Replacing interface residues of a nanobody against a WYL domain

A tryptophan lay on a strand of the target, a WYL domain-containing protein from Gammaproteobacteria. Phenylalanines shared the binding site with it, and several arginines added positive charge. The binder was a nanobody, and both chains are numbered sequentially, without antibody numbering conventions.

Target sequence: MIERYLRRVLVLAHPYRLVEIEREGPRRRQSCCEARYFNLVDNRKNLIAGFDAWMAGRSFFGYFRYSPQGDLIERRTFPIDSWQF

Starting nanobody: QVQLVESGGGSVQAGGSLRLSCAASGSISSFDWVGWFRQAPGKEREGVAALDLVYNRRYYANSVKGRFTVSLDNAKNTVYLQMNSLKPEDTALYYCAALRVSIDYDSDFDVDFYWGQGTQVTVSA

Co-folded model of the target and the binder:
């Protein structure tokens, strides 16, 4: 589940909350396996950040982080298969 | 359309060393992530070592940590896996893999995943 992985890799300070949102339309023609979209908000519902999170099968998870103004400020990719420990 | 070609596999006695190479047909600096997977007979493919090219971080499976080193030579467009203190349980088909994540217009994104054909590593007791 994308939200679970996103919460695992983010350090969320109180009182911030991660809220899933819908994106309009079929704007995505690219090969992206599964994507979910989130806003990070404070306790007054002010936008702190936006997240476009994705999974490629069971191999990779990643996200794009956007400022409240919509600027891309971070992108991360993580392997999600359990590396044998 | 990127091709990854592994080389450097072979047979070695336990305790020995090998260096695997993965040459890319396109610029390796365009990838977000490059790394090595392996698959032993009758087992599932597992991650071995990886390099996050955006943040320059290295990841290793616990079973190889301290023995294997992943590295990149940008000038040669090549990813390496230095394998030291090899054990029989390291015997497997080793694959190079690479991931590219791109953003196009309208903030759509694309995820492309590439695999090599593999190189065999055999470690005898």
């Amino acid at each position: 589940m994308i939200e679970r992985y996103l919460r695992r890799v983010l350090v969320l300070a109180h009182p911030y909350r991660l809220v899933e949102i819908e994106r309009e339309g079929p704007r995505r023609r690219q090969s992206c396996c599964e994507a979910r979209y989130f806003n990070l908000v404070d306790n007054r519902k002010n936008l702190i950040a936006g997240f476009d999170a994705w999974m490629a099968g069971r191999s990779f998870f990643g996200y794009f982080r956007y400022s409240p103004q919509g600027d891309l400020i971070e992108r991360r990719t993580f392997p999600i298969d359990s590396w044998q420990f | 359309q990127v091709q990854l070609v592994e080389s450097g596999g072979g047979s070695v006695q336990a305790g020995g060393s090998l260096r695997l190479s993965c040459a890319a047909s396109g610029s390796i600096s365009s990838f977000d992530w490059v790394g090595w997977f392996r698959q032993a007979p009758g087992k599932e493919r597992e991650g071995v070592a990886a390099l996050d090219l955006v943040y320059n971080r290295r990841y290793y499976a616990n079973s190889v940590k301290g023995r294997f080193t992943v590295s990149l030579d940008n000038a040669k467009n090549t990813v390496y896996l230095q394998m030291n203190s090899l054990k029989p349980e390291d015997t497997a088909l080793y694959y190079c893999a690479a991931l590219r994540v791109s953003i196009d217009y309208d903030s759509d994104f694309d995820v492309d995943f590439y695999w090599g054909q593999g190189t065999q590593v055999t470690v005898s007791a």

All structures and effects described here came from computational prediction, and none was measured. Each round made replacements in the best design so far, called the reference, and compared the variant with it.

In the starting model, the nanobody's CDR3 loop covered the tryptophan, target W54, with V101, F109 and V111. Binder L99 and F113 lay against target F60, and I103 against target F64. In CDR1, binder W33 met target F60 and P79, while D32 formed a salt bridge with target R75.

Round 1 introduced D106F/D110E in CDR3, and predicted binding was about the same. Binder D106 had formed a salt bridge with target R27, which the phenylalanine only grazed, although binder S107 gained a backbone hydrogen bond to that arginine. Position 110 hardly reached the target with either acid. The starting design remained the reference.

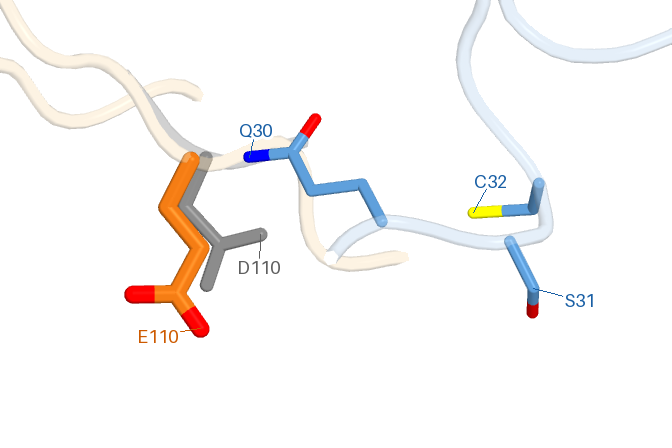
D110E is shown near target Q30, S31 and C32, with the old side chain gray, the new one orange and target residues blue. These views use one predicted model apiece and draw its polar contacts as dashes; the text counts only contacts that most of the models share.

Round 2 tried V101I/D106N, which left predicted binding essentially unchanged. Binder V101 had rested on target W54 and F64, with its backbone hydrogen-bonded to target R75. Isoleucine added a carbon there, and asparagine removed the charge that had paired with target R27. The variant could not be placed reliably on the target, so this was weak evidence of tolerance, and it was not kept.

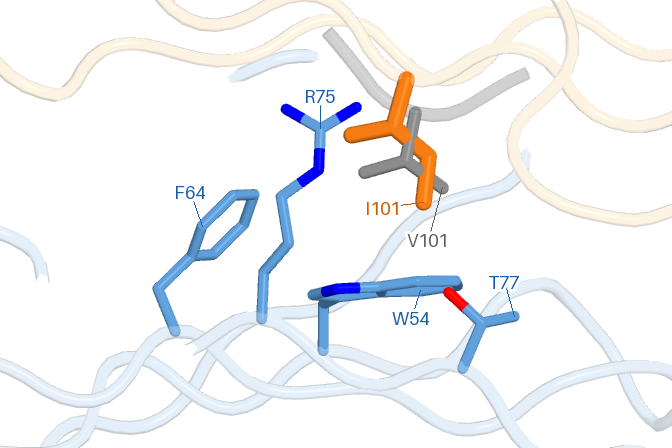
V101I is shown with target W54, F64, R75 and T77.

In round 3, D108N/F109P was predicted to destabilize the complex. Binder D108 had lain along target R27 and R28, and F109 against target A35, W54 and F64. The variant had no dependable model. Losing a large aromatic ring and constraining the CDR3 backbone with proline was a plausible cause, but the lost charge at 108 could also have contributed.

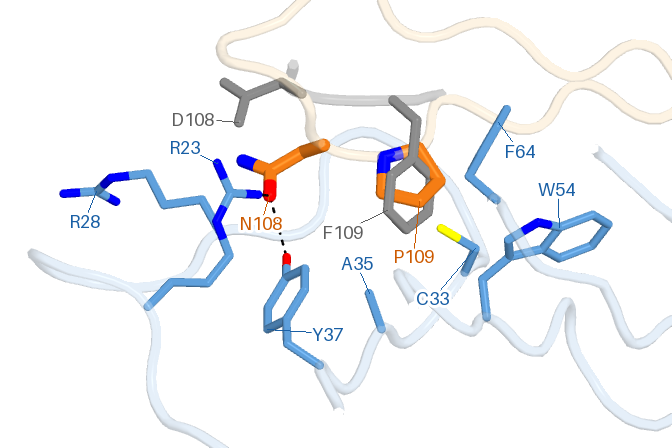
F109P and D108N are shown with target R23, R28, C33, A35, Y37, W54 and F64.

Round 4 made D108Y alone, with no appreciable change in predicted binding. The tyrosine lay against target P26 and R27 and hydrogen-bonded to the P26 backbone. Elsewhere, binder F37 reached target S59 and binder F109 reached target D52, but binder Y55 lost its hold on target R75. Gains and losses may have cancelled, and the acid at 108 appeared dispensable. The reference stayed the same.

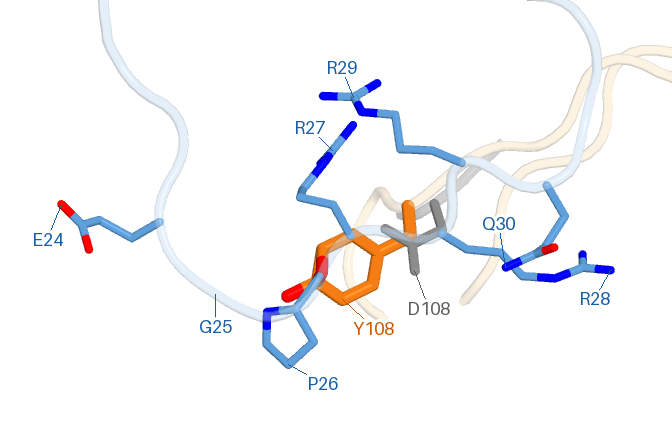
D108Y is shown beside the target stretch from E24 to Q30.

With Y55L/L99S in round 5, predicted binding was weaker. In CDR2, binder Y55 had leaned on target R75 and R76 and hydrogen-bonded to the R75 backbone, while L99 in CDR3 had covered target F60 and T77. No trustworthy arrangement emerged for the variant. Leucine lacks the tyrosine hydroxyl and serine offers little nonpolar surface, so either could have mattered.

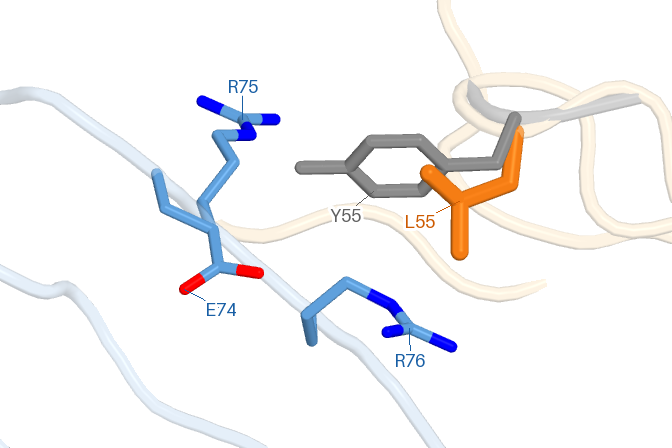
Y55L is shown with target E74, R75 and R76, with the variant laid onto the earlier design's pose.

Round 6 combined L99S/D110G and was predicted to destabilize the complex. Its placement was again uncertain. Binder D110 had only brushed target Q30 and S31, so little direct contact was at stake there, though glycine could have loosened the loop. The recurrence of L99S suggested that a small polar residue was a poor partner for target F60.

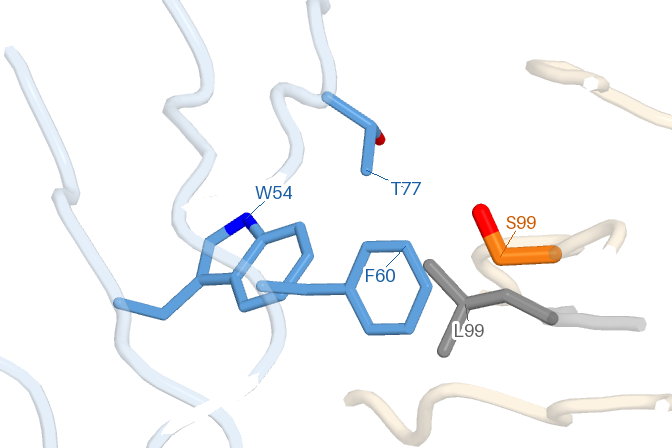
L99S is shown with target W54, F60 and T77.

Round 7 tested Y55D, and predicted binding stayed about level. The aspartate traded the tyrosine's packing and hydrogen bond for a salt bridge with target R76. Binder F37 also picked up target W83, and binder Y59 picked up target P79. Arginines can pair with an acid or lie against a ring, and the two options seemed comparable here. The tyrosine was retained.

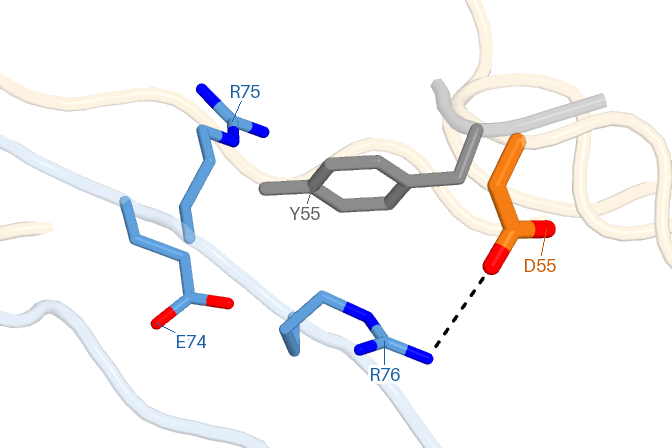
Y55D is shown with target E74, R75 and R76.

In round 8, D110E by itself made predicted binding stronger. The longer acid still only skimmed target Q30, so its own contacts did not explain the gain. Elsewhere, binder F37 met target S59, binder F113 met target C32, and binder R57 was no longer close to the like-charged target R76, while binder Y55 stopped packing against target R75. This variant became the reference. In hindsight, D106F may have offset the same benefit in round 1.

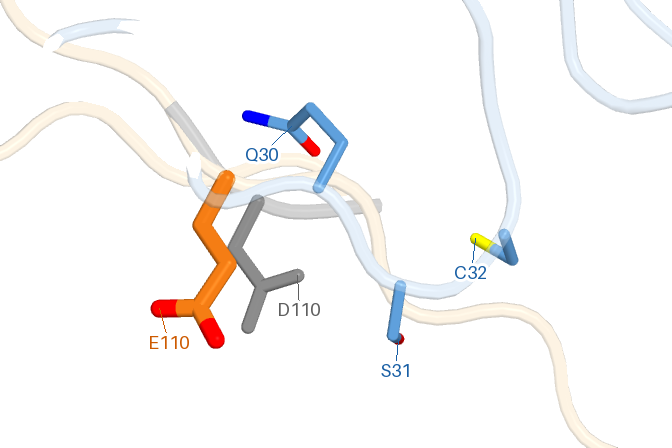
D110E is shown with target Q30, S31 and C32.

Round 9 brought Y55F/L99R, and predicted binding was much weaker. In the reference, binder Y55 lay on target R76 and L99 on target W54 and F60. The variant gave no reliable structure. Placing a charge against those aromatic rings seemed more disruptive than removing a hydroxyl at 55, though the effects were not separated.

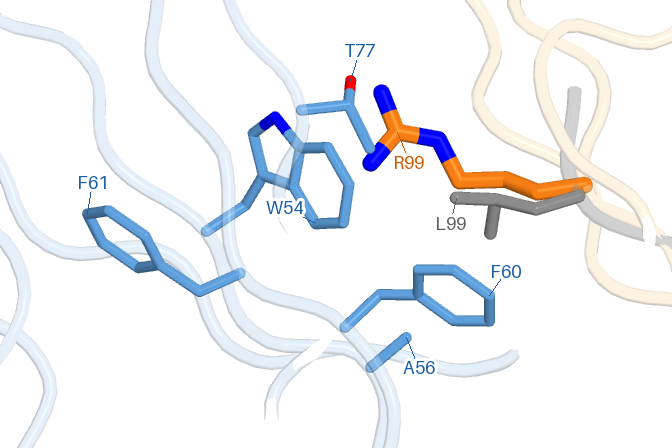
L99R is shown with target W54, A56, F60, F61 and T77, with the variant laid onto the earlier design's pose.

In round 10, S107R/F113L, both in CDR3, was predicted to stabilize the complex. Binder S107 had touched target Y66. The arginine kept that contact, formed a salt bridge with target D52 and lay against target R23 despite their like charges. Leucine at 113 still covered target F60 but gave up target C32 and S59. Binder E110 also settled against target R28, while V111 left target C32. The salt bridge was an attractive explanation, but neither replacement was tested alone. Both entered the reference.

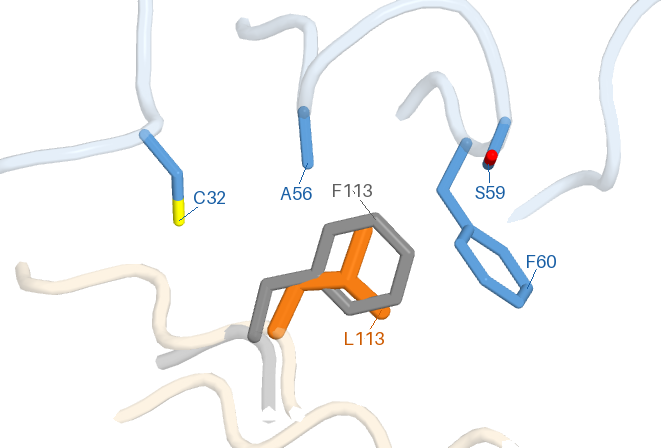
F113L is shown with target C32, A56, S59 and F60.

Round 11 applied D52Y/F109R to the nanobody, and predicted binding was weaker. Binder position 52, in CDR2, hardly touched target T77 before or after. Arginine at 109 stayed on target W54 and F64, lost target P26 and A35, and gained a hydrogen bond to target Y37 and a salt bridge with target D52. Meanwhile, binder R107 lost its links to target D52 and R23, and binder Y55 lost its hydrogen bond. The two binder arginines may have competed for one acid, so that a new salt bridge merely displaced another.

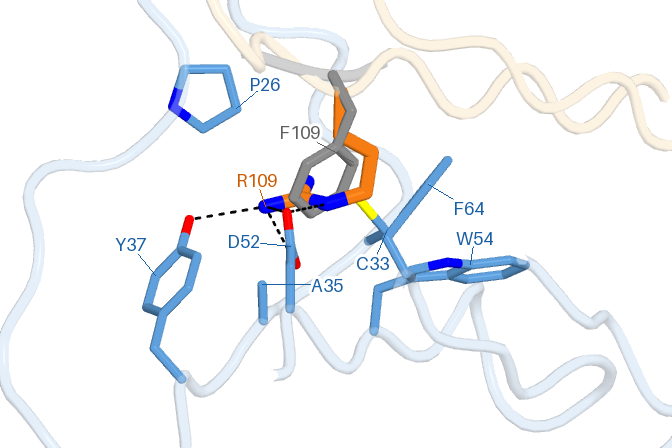
F109R is shown with target P26, C33, A35, Y37, D52, W54 and F64.

The R107L/F109M variant of round 12 was predicted to destabilize the complex greatly. Its position on the target was unresolved. Leucine could not reproduce the salt bridge from binder R107 to target D52, and methionine lacked the flat ring that binder F109 had laid against target W54 and F64. Nonpolar character alone appeared insufficient for this pair of positions.

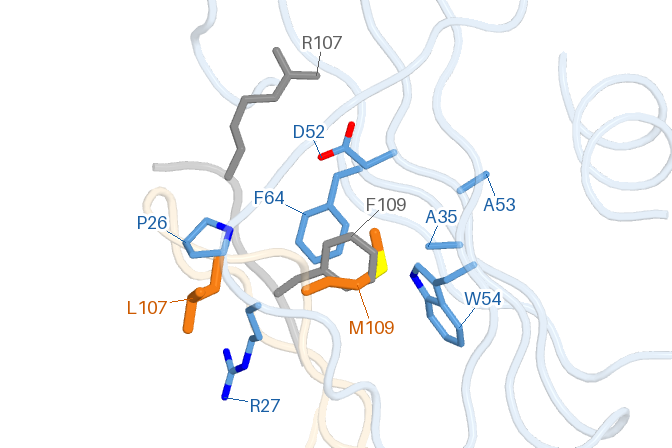
F109M and R107L are shown with target P26, R27, A35, D52, A53, W54 and F64.

Round 13 introduced L99P/E110F, which made predicted binding far weaker. Binder L99 had covered target W54 and F60, and E110 had lain along target R28. Without a dependable model, the cause could only be inferred. Proline may have distorted the base of CDR3, and phenylalanine removed an acid from beside an arginine-rich target loop.

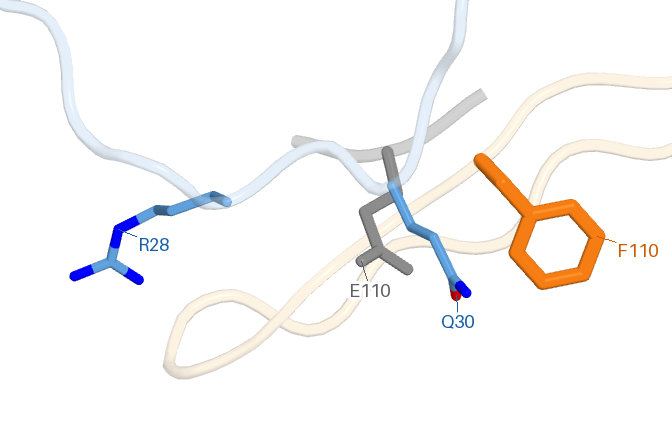
E110F is shown with target R28 and Q30.

For V101I/F109Q in round 14, predicted binding was much weaker. Both original binder residues had pressed on target W54 and F64, and the variant could not be positioned with confidence. V101I had been part of a neutral, if uncertain, pair in round 2, so suspicion fell mainly on exchanging the ring at 109 for a polar amide.

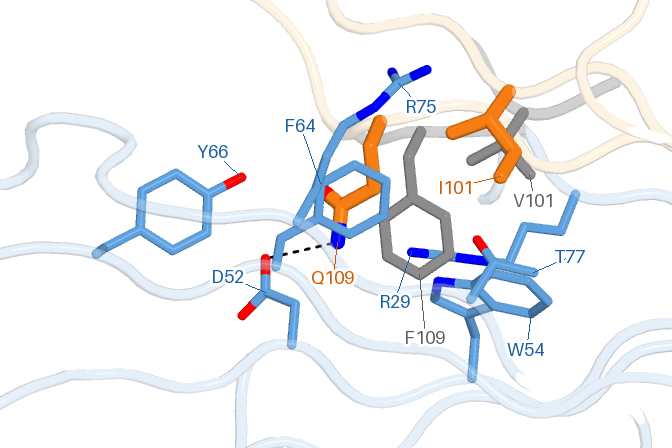
F109Q and V101I are shown with target R29, D52, W54, F64, Y66, R75 and T77.

Round 15 made the single CDR3 replacement V111A, which was predicted to destabilize the complex. Alanine touched the same target residues as valine, C33 and W54, while binder E110 lost contact with target R28. The smaller side chain probably filled the space beside the tryptophan less well, a reminder that unchanged partners need not mean an equally good fit. Valine stayed in the reference.

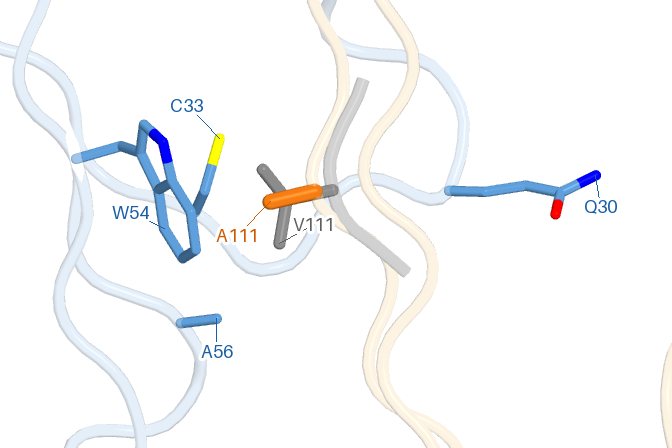
V111A is shown with target Q30, C33, W54 and A56.

With V54R/I103L in round 16, predicted binding was stronger. Binder V54 in CDR2 had made no consistent contact, whereas the arginine lay against target R75. Arginines can stack despite their like charges, and the nearby binder D32 may have eased the repulsion. Leucine at 103 kept the contact with target F64. Binder W115 gained target S59, while binder A50 left target W83 and E110 left target R28. These contacts did not clearly account for the gain, and both replacements were carried forward.

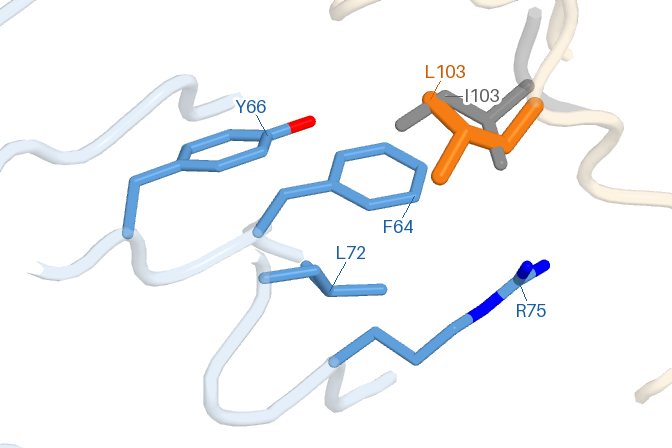
I103L is shown with target F64, Y66, L72 and R75.

In round 17, W33M/D112Y was predicted to stabilize the complex. Methionine in CDR1 gave up the tryptophan's hydrogen bond to the target T77 backbone, but kept target F60, T77 and P79 and added F78. In CDR3, tyrosine at 112 lay against target Q30, which the aspartate had only grazed. Binder A50 also reached target P79, and binder Y59 reached F78 and P79. A slimmer, flexible residue at 33 may have let CDR2 settle closer, though the tyrosine could have shared the credit. This variant became the reference.

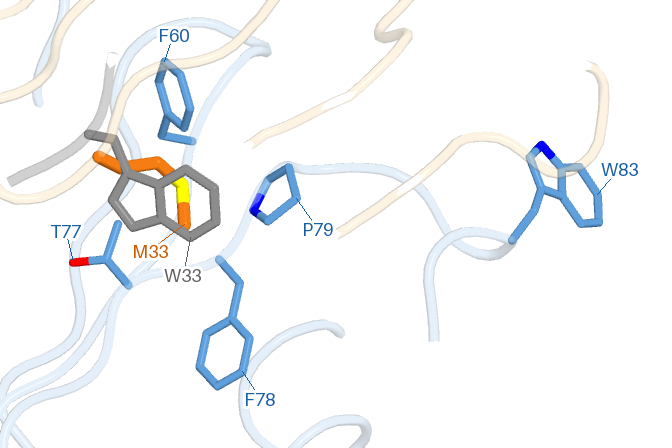
W33M is shown with target F60, T77, F78, P79 and W83.

That design was the best overall, carrying W33M/V54R/I103L/S107R/D110E/D112Y/F113L. Its predicted binding was much stronger than that of the starting nanobody, and its interface was modelled with confidence.

Final nanobody: QVQLVESGGGSVQAGGSLRLSCAASGSISSFDMVGWFRQAPGKEREGVAALDLRYNRRYYANSVKGRFTVSLDNAKNTVYLQMNSLKPEDTALYYCAALRVSLDYDRDFEVYLYWGQGTQVTVSA

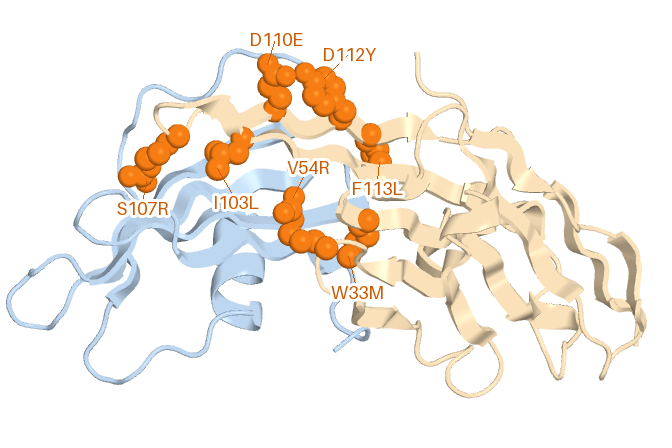
The whole final complex is shown with the target pale blue, the binder pale orange and the side chains that differ from the start as orange spheres.

The predictions favored a close nonpolar cover over target W54, F60 and F64, supplied by binder L99, V101, L103, F109, V111 and L113. Every variant that replaced the leucine at 99 or the phenylalanine at 109 had weaker predicted binding, although each carried a second replacement. Valine at 111 was preferred to alanine in a direct comparison. Next to this core, binder M33 and Y59 covered target F78 and P79.

Around the edge, the favored design paired opposite charges: binder R107 with target D52, binder D32 with target R75, and binder E110 with target R29. It also placed R54 against target R75 and Y112 against target Q30, while positions 55 and 108 accepted either tyrosine or aspartate. The predictions argued against putting proline, polar or charged residues at 99 or 109, shrinking 111, or adding a second arginine to compete for target D52.